# A two-helix minibinder against a VirB8/TrbF family protein

This site asks a binder to cover exposed aromatic and aliphatic side chains while accommodating the asparagines, charged residues and loop backbone around them. Burying nonpolar surface is generally favorable, but a polar group that loses its water needs a new partner. The target was a VirB8/TrbF family protein from Enterobacteriaceae, and the binder was a 67-residue miniprotein. All structures and effects on binding described here were computed from a model of the interface, and none was measured.

Target sequence: YQPDKSPAKIDDYRTAVWNFIDHIRTVTPDGELQRKSVLRTYAFLFPDDPATTKANEYLNGSKERNPFTRAKTEMVSSELISVLQQTPDTWQVDWIETTRNRDGTLKNPPVRMRALVNVYQNTNLNAKINENNDVMNPHRIFIEDFNWSKQL

Starting binder sequence: QEEEDEAYAERAFKAFRRFMKLMLRIQRAVRKALENGDNAGDAEKLYAEVNKLEAEMEDAFVELMEQ

Structure prediction before any mutation:
């Protein structure tokens, strides 16, 4: 397996951006799926980028933020609305996020969320990393920085 | 039960922190080797170390889920 060093297409960036948001926001009581969502999140993060610091803080800034801990009481899923390019390196993601209690009932009304995501392609990383990274992020598209907010 | 829930939260926090550190070590090691133009022998040693660290990451989460 070799990474594709050619310039990524628009749809490759769209897919990477949505996969990153979907995986990082996922909270599931299925421990194997939760582990996979975490690994897949980090497939799009590179050392020393602001996004990596933010992801680390969001996912494990405290015991309460840890998704394995959160999954003891809640489940979170995301439904894509849109992924739209704003500038050559900035993407806007809109999604509906639903938080449920472990019994499946809604914990809160579904929330409309928005993220602005800055991306780049690292064509210097052509070495094999591991099967998950090579399959999940073949174009070596990384999230440089992001921010998100609840709409309304 | 509350003590078990707090112990689980502590283990999850520590396992995730270990995962984050291992992931960063792997990626920095790979980047440094590629930037320095290391020969094929050094690349093989890097791959072996990466595979070992990756197995340790997986074990940390497996241990968490077995509780």
């Amino acid at each position: 397996y070799q990474p594709d060093k050619s310039p990524a297409k628009i749809d490759d960036y769209r897919t990477a951006v949505w996969n990153f948001i979907d995986h990082i926001r996922t909270v599931t009581p299925d421990g194997e799926l939760q582990r996979k969502s975490v690994l897949r999140t980090y497939a799009f993060l590179f050392p020393d980028d602001p996004a990596t610091t933010k992801a680390n803080e969001y996912l494990n800034g405290s015991k309460e933020r840890n998704p394995f801990t959160r999954a003891k009481t809640e489940m979170v899923s995301s439904e894509l609305i849109s992924v739209l390019q704003q500038t050559p390196d900035t993407w806007q993601v809109d999604w509906i996020e639903t938080t449920r209690n472990r019994d499946g009932t809604l914990k809160n009304p579904p929330v409309r969320m928005r993220a602005l995501v800055n991306v780049y392609q690292n064509t210097n990383l052509n070495a094999k990393i591991n099967e998950n990274n090579d399959v999940m992020n073949p174009h070596r598209i990384f999230i440089e920085d992001f921010n998100w907010s609840k709409q309304l | 039960q509350e003590e078990e829930d707090e112990a689980y939260a502590e283990r999850a926090f520590k396992a995730f922190r270990r995962f984050m550190k291992l992931m960063l070590r792997i990626q920095r090691a790979v980047r440094k080797a590629l930037e320095n133009g290391d020969n094929a022998g050094d690349a093989e040693k890097l791959y072996a170390e990466v595979n070992k660290l990756e197995a340790e990451m997986e074990d940390a989460f497996v241990e968490l889920m077995e509780q």

Binder helix 1 ran from target Phe68, past Tyr42, to the loops carrying Phe46 and Leu125. Helix 2 added contacts with target Lys128, Asn130, Arg35 and Phe68. Each round made substitutions in the running best, initially the starting design, and was judged against it.

## The loops around target Phe46 and Lys128

Round 1 tested p.Tyr47Trp, and predicted binding weakened relative to the running best. Binder Tyr47 had rested against target Lys128 and hydrogen-bonded to its backbone. Tryptophan lay against target Phe46 and Ile129 instead, and binder Leu34 lost touch with target Leu125. The larger ring apparently could not make up for the bond that tyrosine had supplied, so Tyr47 stayed.

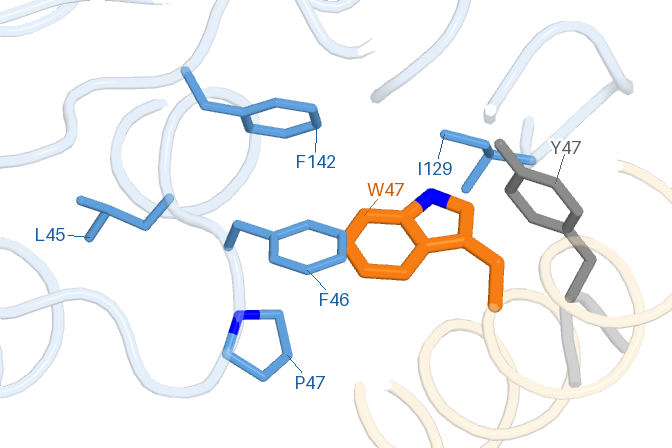
The p.Tyr47Trp site, with the old binder laid onto the new pose, shows the old side chain in gray, the new one in orange and target residues including Phe46 and Ile129 in blue. Throughout, dashed lines are the polar contacts of just the one model drawn; the text counts only contacts that most of the models share.

With p.Arg28Met in round 2, the complex was predicted to form about as readily as before. Methionine preserved the contact with target Pro47 but gave up arginine's salt bridge to Asp48. That ion pair may have been worth little, or new contacts elsewhere, such as binder Leu34 with target Phe46, may have offset its loss. The substitution was not kept.

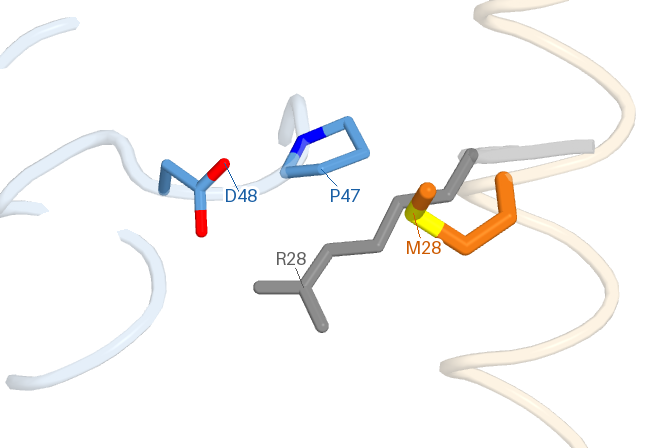
The p.Arg28Met substitution is shown beside target Pro47 and Asp48.

## The nonpolar face and its polar margins

In round 3, p.Tyr8Ala in the binder weakened predicted binding. Tyr8 had lain against target Phe68 and Lys72, whereas alanine found no lasting partner. The backbone hydrogen bonds linking binder Ala12 to target Asn66 and binder Phe13 to target Asn60 also disappeared, suggesting that the tyrosine helped seat this end of helix 1. Tyr8 was retained.

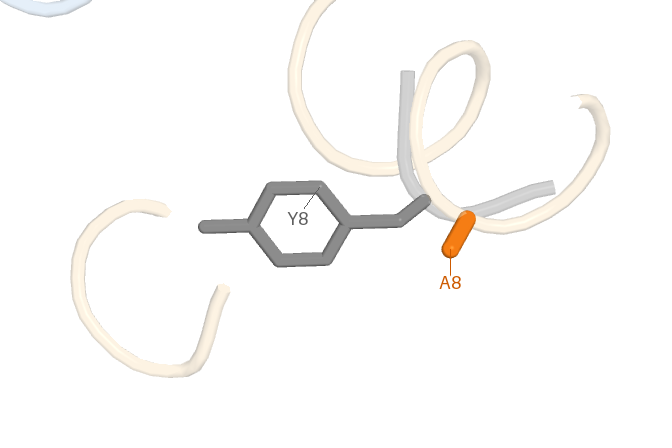
The p.Tyr8Ala site is shown with the old binder laid onto the new pose and no target residue near enough to draw.

Round 4's pair, p.Phe13His + p.Phe61Ala, was computed to underperform the running best and was dropped. Histidine kept phenylalanine's contacts with target Asn60, Ser62 and Lys63 and added a hydrogen bond to Asn60. On helix 2, Ala61 still met target Arg35 but no longer reached Phe68. Lost aromatic packing is a plausible cost, although neither substitution was tested alone.

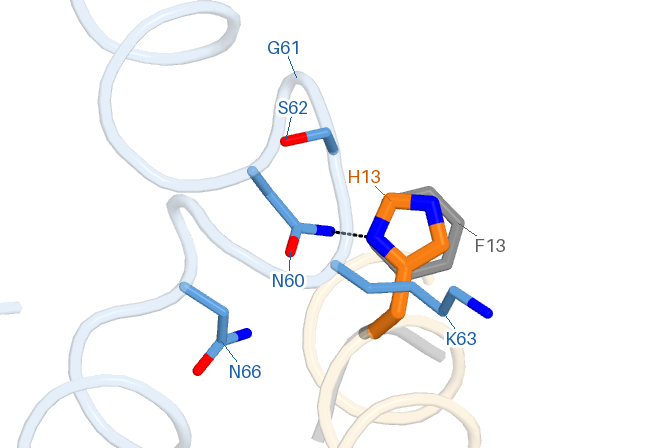
The p.Phe13His substitution is shown with target Asn60, Ser62, Lys63 and Asn66.

Round 5 introduced p.Phe19Tyr + p.Leu34Tyr, and the computed verdict was destabilizing. Binder Phe19 had sat among target Val38, Leu39 and Tyr42, while binder Leu34 touched target Leu125. The variant could not be placed reliably and was discarded. A hydroxyl in a nonpolar patch or extra bulk beside the loop could have interfered, but both explanations are conjecture.

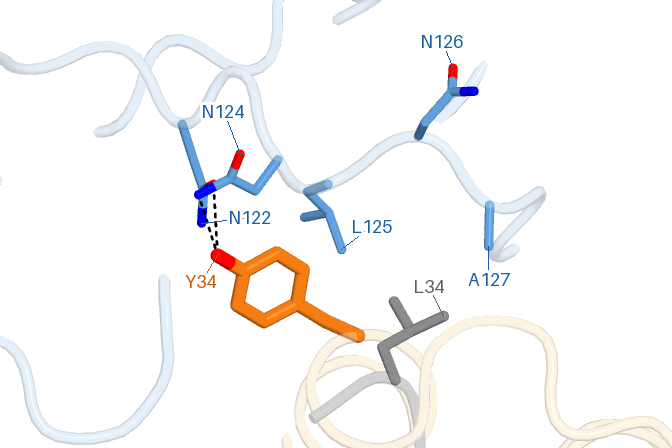
The p.Leu34Tyr substitution is shown near target Asn122, Leu125 and Ala127.

For p.Arg17Leu + p.Gln27Tyr in round 6, modelled binding was weaker than that of the running best. Binder position 17 only grazed target Asn60 with either side chain. Gln27 had hydrogen-bonded to the backbone of target Leu45, whereas tyrosine simply lay against Phe46 and Pro47. Binder Arg31 also lost its salt bridge to target Asp48, and binder Glu54 its hydrogen bond to target Asn130. Trading polar bonds for packing may have hurt the pair, which was set aside.

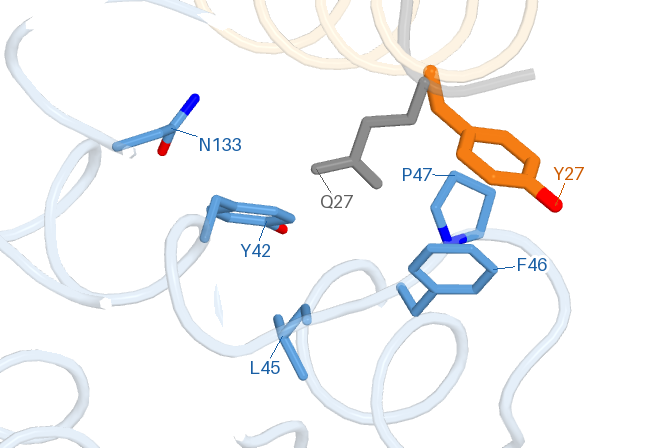
The p.Gln27Tyr substitution is shown among target Tyr42, Leu45, Phe46, Pro47 and Asn133.

After p.Leu64Ser + p.Met65Val in round 7, the complex was expected to form far less readily. At the end of helix 2, Leu64 had covered target Phe68 and Met65 had met target Gly31. No dependable binding geometry emerged for the variant. Serine and valine are shorter and less favorable in helices than the residues they replaced, so both packing and helix stability may have suffered. Neither was kept.

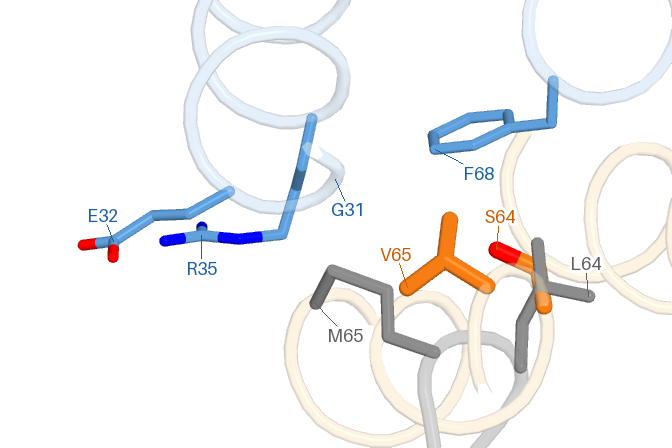
The p.Leu64Ser + p.Met65Val pair is shown with target Gly31, Glu32, Arg35 and Phe68.

In round 8, p.Phe13Val reduced predicted binding to the target and was rejected. Phenylalanine had stretched along target Asn60, Ser62 and Lys63, but the valine variant's placement was too uncertain to assign contacts. Valine branches close to the backbone, which may have suited this helical position poorly.

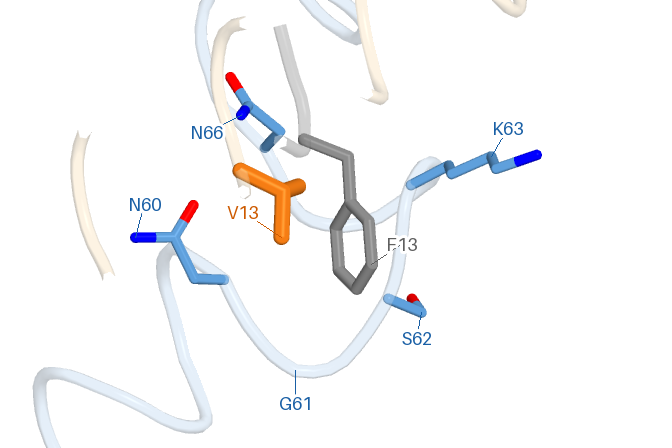
The p.Phe13Val substitution is shown beside target Asn60, Gly61, Ser62 and Lys63.

Round 9's p.Tyr8Leu fell short of the running best in the prediction. Like alanine, leucine made no persistent target contact, and the same backbone hydrogen bonds to target Asn66 and Asn60 were lost. Hydrophobicity alone therefore seemed insufficient. Spanning target Phe68 and Lys72 probably depended on the reach or flat ring of tyrosine, which again stayed.

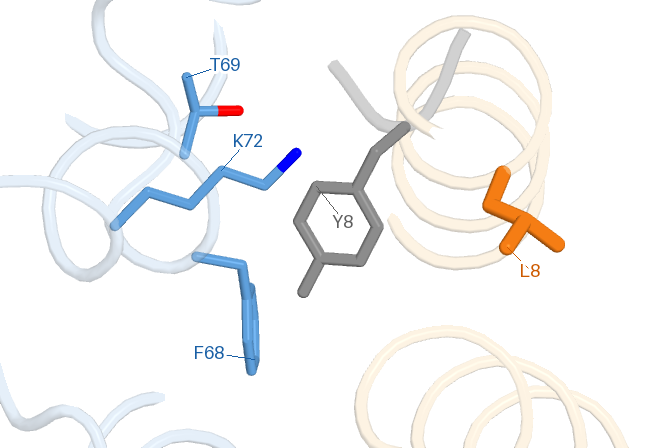
The p.Tyr8Leu substitution is shown with target Phe68, Thr69 and Lys72.

Round 10 combined p.Ala12Asn + p.Phe13Asp, with a predicted effect that was roughly neutral. Binder Asn12 kept the backbone hydrogen bond to target Asn66 and gained a bond to Thr69. Asp13 retained only the contact with target Lys63. The gain may have balanced the losses, and an aromatic residue at position 13 was evidently dispensable in this pairing. The starting design remained the running best.

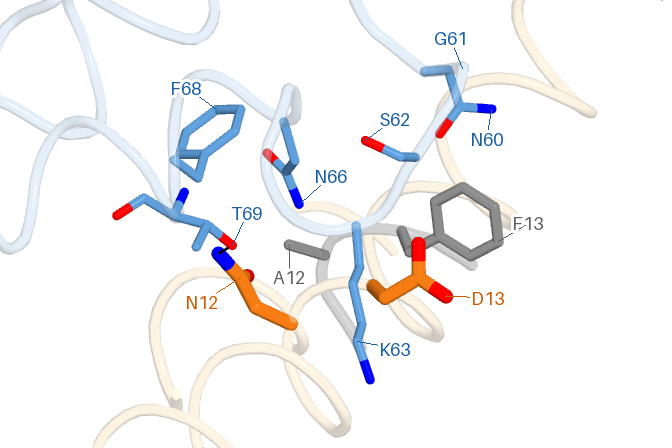
The p.Ala12Asn + p.Phe13Asp pair is shown with target Asn60, Lys63, Asn66 and Thr69.

Round 11 tested p.Glu10Tyr + p.Glu54Thr, and computed binding weakened sharply. Binder Glu10 had formed a salt bridge with target Lys63, and binder Glu54 a hydrogen bond with target Asn130. Without these carboxylates, the model found no trustworthy arrangement of the complex. Either polar contact, or both, could have mattered, and both glutamates were retained.

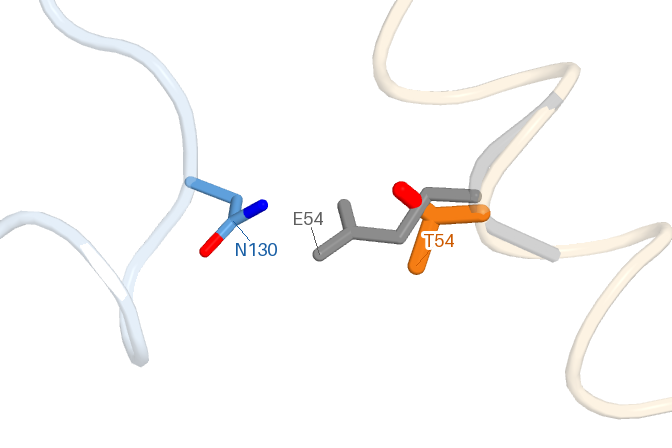
The p.Glu54Thr substitution is shown near target Asn130, with the variant laid onto the earlier design's pose.

## The middle of helix 1

With p.Gln27Lys in round 12, the complex was predicted to form far more readily. Lysine preserved glutamine's hydrogen bond to the backbone of target Leu45 and its contact with Pro47. It added hydrogen bonds to the target's Tyr42 backbone and to Asn133, and it lay against Phe46. Nearby, binder Met20 gained contact with target Tyr42 as binder Phe19 lost it.

Where a target helix gives way to a loop, as here, backbone carbonyls often lack partners. Lysine's flexible chain probably delivered a charged hydrogen-bond donor to these oxygens, something the rigid tyrosine of round 6 could not offer. This variant became the running best.

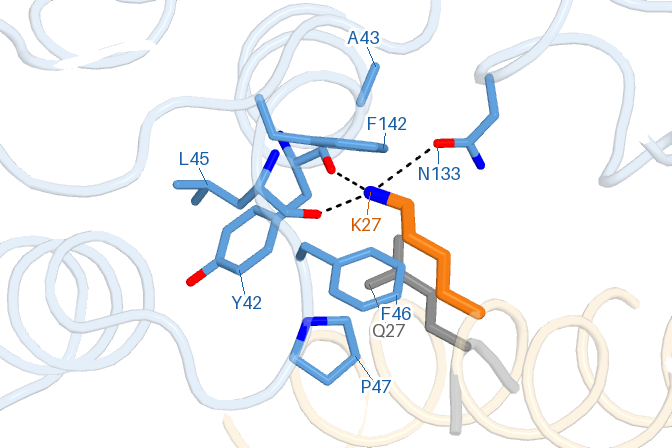
The p.Gln27Lys substitution is shown among target Tyr42, Leu45, Phe46, Pro47 and Asn133.

In round 13, p.Phe13Tyr + p.Phe16Leu strengthened predicted binding further. Tyr13 kept phenylalanine's contacts with target Asn60, Ser62 and Lys63. Leu16 still met target Val38, Leu59, Asn60 and Pro67 but gave up Asn66 and Phe68. Binder Met20 gained target Leu59, while the salt bridge from binder Glu58 to target Arg35 was lost. These contacts do not clearly explain the gain, and neither substitution can be credited alone. Both joined Lys27 in the running best.

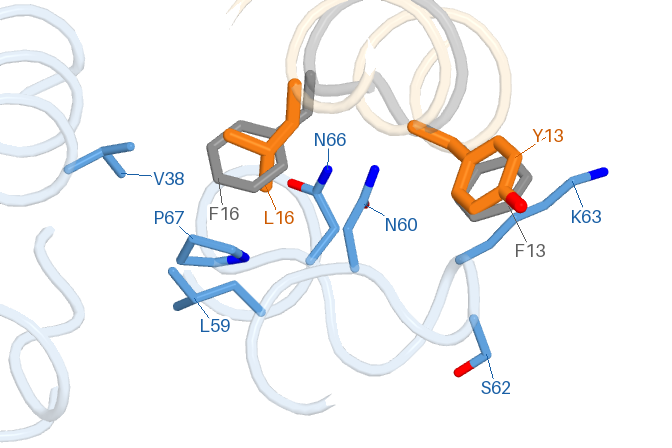
The p.Phe13Tyr + p.Phe16Leu pair is shown with target Val38, Leu59, Asn60, Lys63 and Pro67.

Round 14's p.Leu24Tyr was predicted to underperform that design. Leucine had touched target Pro47 and Thr52, whereas tyrosine kept only Pro47. Some helix 2 contacts returned, but binder Leu16 lost target Val38 and Pro67, and binder Met20 lost target Leu59. The larger ring may have shifted helix 1 away from its neighboring contacts, and Leu24 stayed.

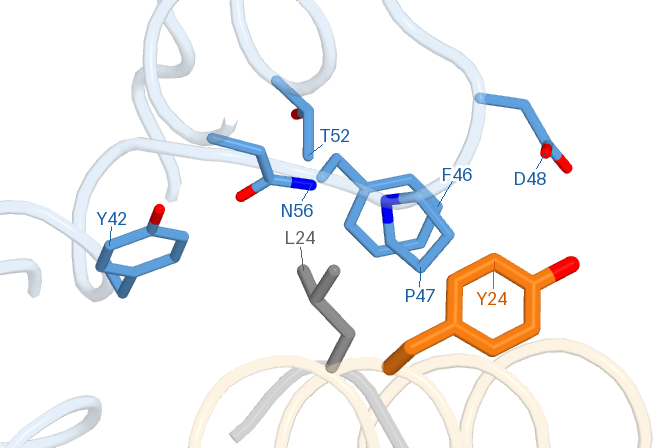
The p.Leu24Tyr substitution is shown with target Tyr42, Pro47, Thr52 and Asn56.

## The edge at target Lys63 and Thr69

Round 15 introduced p.Glu10Asp, and the computed verdict was essentially neutral. The shorter side chain still formed the salt bridge to target Lys63, and no other contact changed. The flexible lysine could presumably accommodate either length of acid. Glu10 remained in the running best.

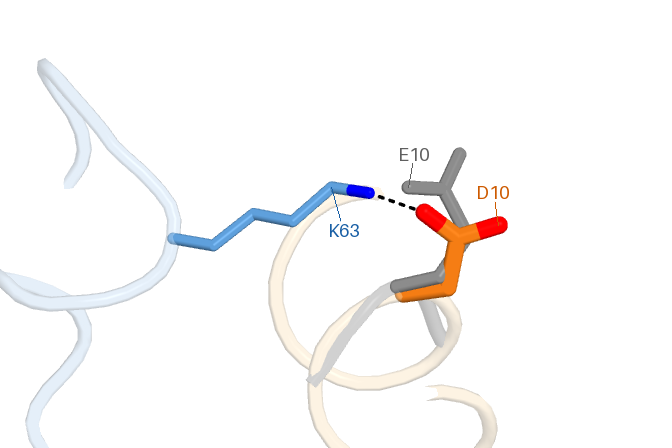
The p.Glu10Asp substitution is shown beside target Lys63.

For p.Ala9Lys + p.Ala12Ile in round 16, predicted binding was much weaker than that of the running best. Binder Ala9 had only brushed target Lys63 and Thr69, and lysine settled against Thr69. Ile12 met target Phe68 but lacked alanine's backbone hydrogen bond to Asn66. Although binder Asp5 gained a salt bridge to target Lys72, binder Tyr8 lost target Phe68, and binder Leu16 lost target Leu59 and Pro67. Added bulk may have disturbed a close approach between the chains. The pair was dropped.

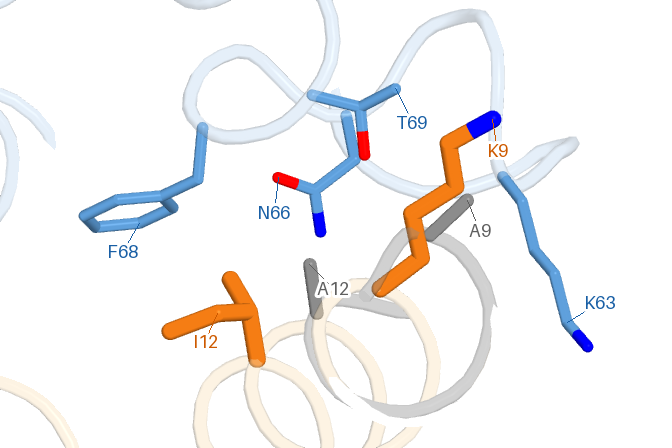
The p.Ala9Lys + p.Ala12Ile pair is shown with target Lys63, Asn66, Phe68 and Thr69.

With p.Ala9Lys alone in round 17, the complex was expected to form about as readily as with the running best. Lysine rested against target Lys63 and Thr69 without disturbing other contacts, but it was not adopted. This implicated Ile12, alone or together with Lys9, in the previous round's loss. Since asparagine had been tolerated at position 12 in round 10's pairing, isoleucine's branched, nonpolar shape seemed a likelier problem than size alone.

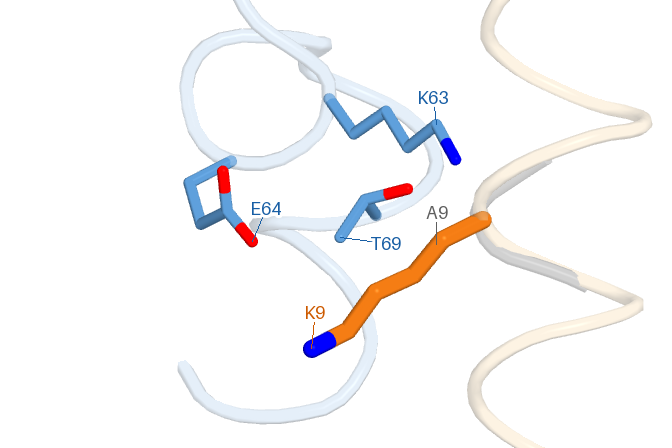
The p.Ala9Lys substitution is shown with target Lys63, Glu64 and Thr69.

## The interface as a whole

The best design overall came from round 13 and carried p.Phe13Tyr + p.Phe16Leu + p.Gln27Lys. It was predicted to bind far better than the starting design, with a confidently modelled interface.

Final binder sequence: QEEEDEAYAERAYKALRRFMKLMLRIKRAVRKALENGDNAGDAEKLYAEVNKLEAEMEDAFVELMEQ

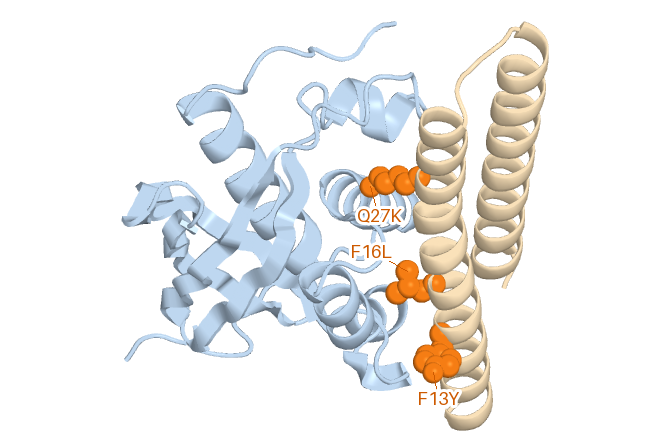
The whole final complex is shown with the target in pale blue, the binder in pale orange and the side chains that differ from the start as orange spheres.

The predictions most clearly favor lysine at binder position 27, donating hydrogen bonds to target Asn133 and the backbone of Tyr42 and Leu45. They prefer tyrosine at position 8, against target Phe68 and Lys72, and at position 47, against the backbone of target Lys128. Along helix 1 they favor Leu24 and the pairing of Tyr13 with Leu16. Either acid serves at position 10, while position 9 tolerates lysine and position 28 methionine. Evidence from paired substitutions alone supports keeping binder Glu54 and the nonpolar Phe19, Leu34, Phe61, Leu64 and Met65.

The predictions argue against alanine or leucine at binder position 8, isoleucine at 12, valine at 13, tyrosine at 24 and tryptophan at 47. Overall, they favor a closely fitted nonpolar face bordered by side chains that can hydrogen-bond to the target's exposed backbone, without extra bulk that displaces those bonds.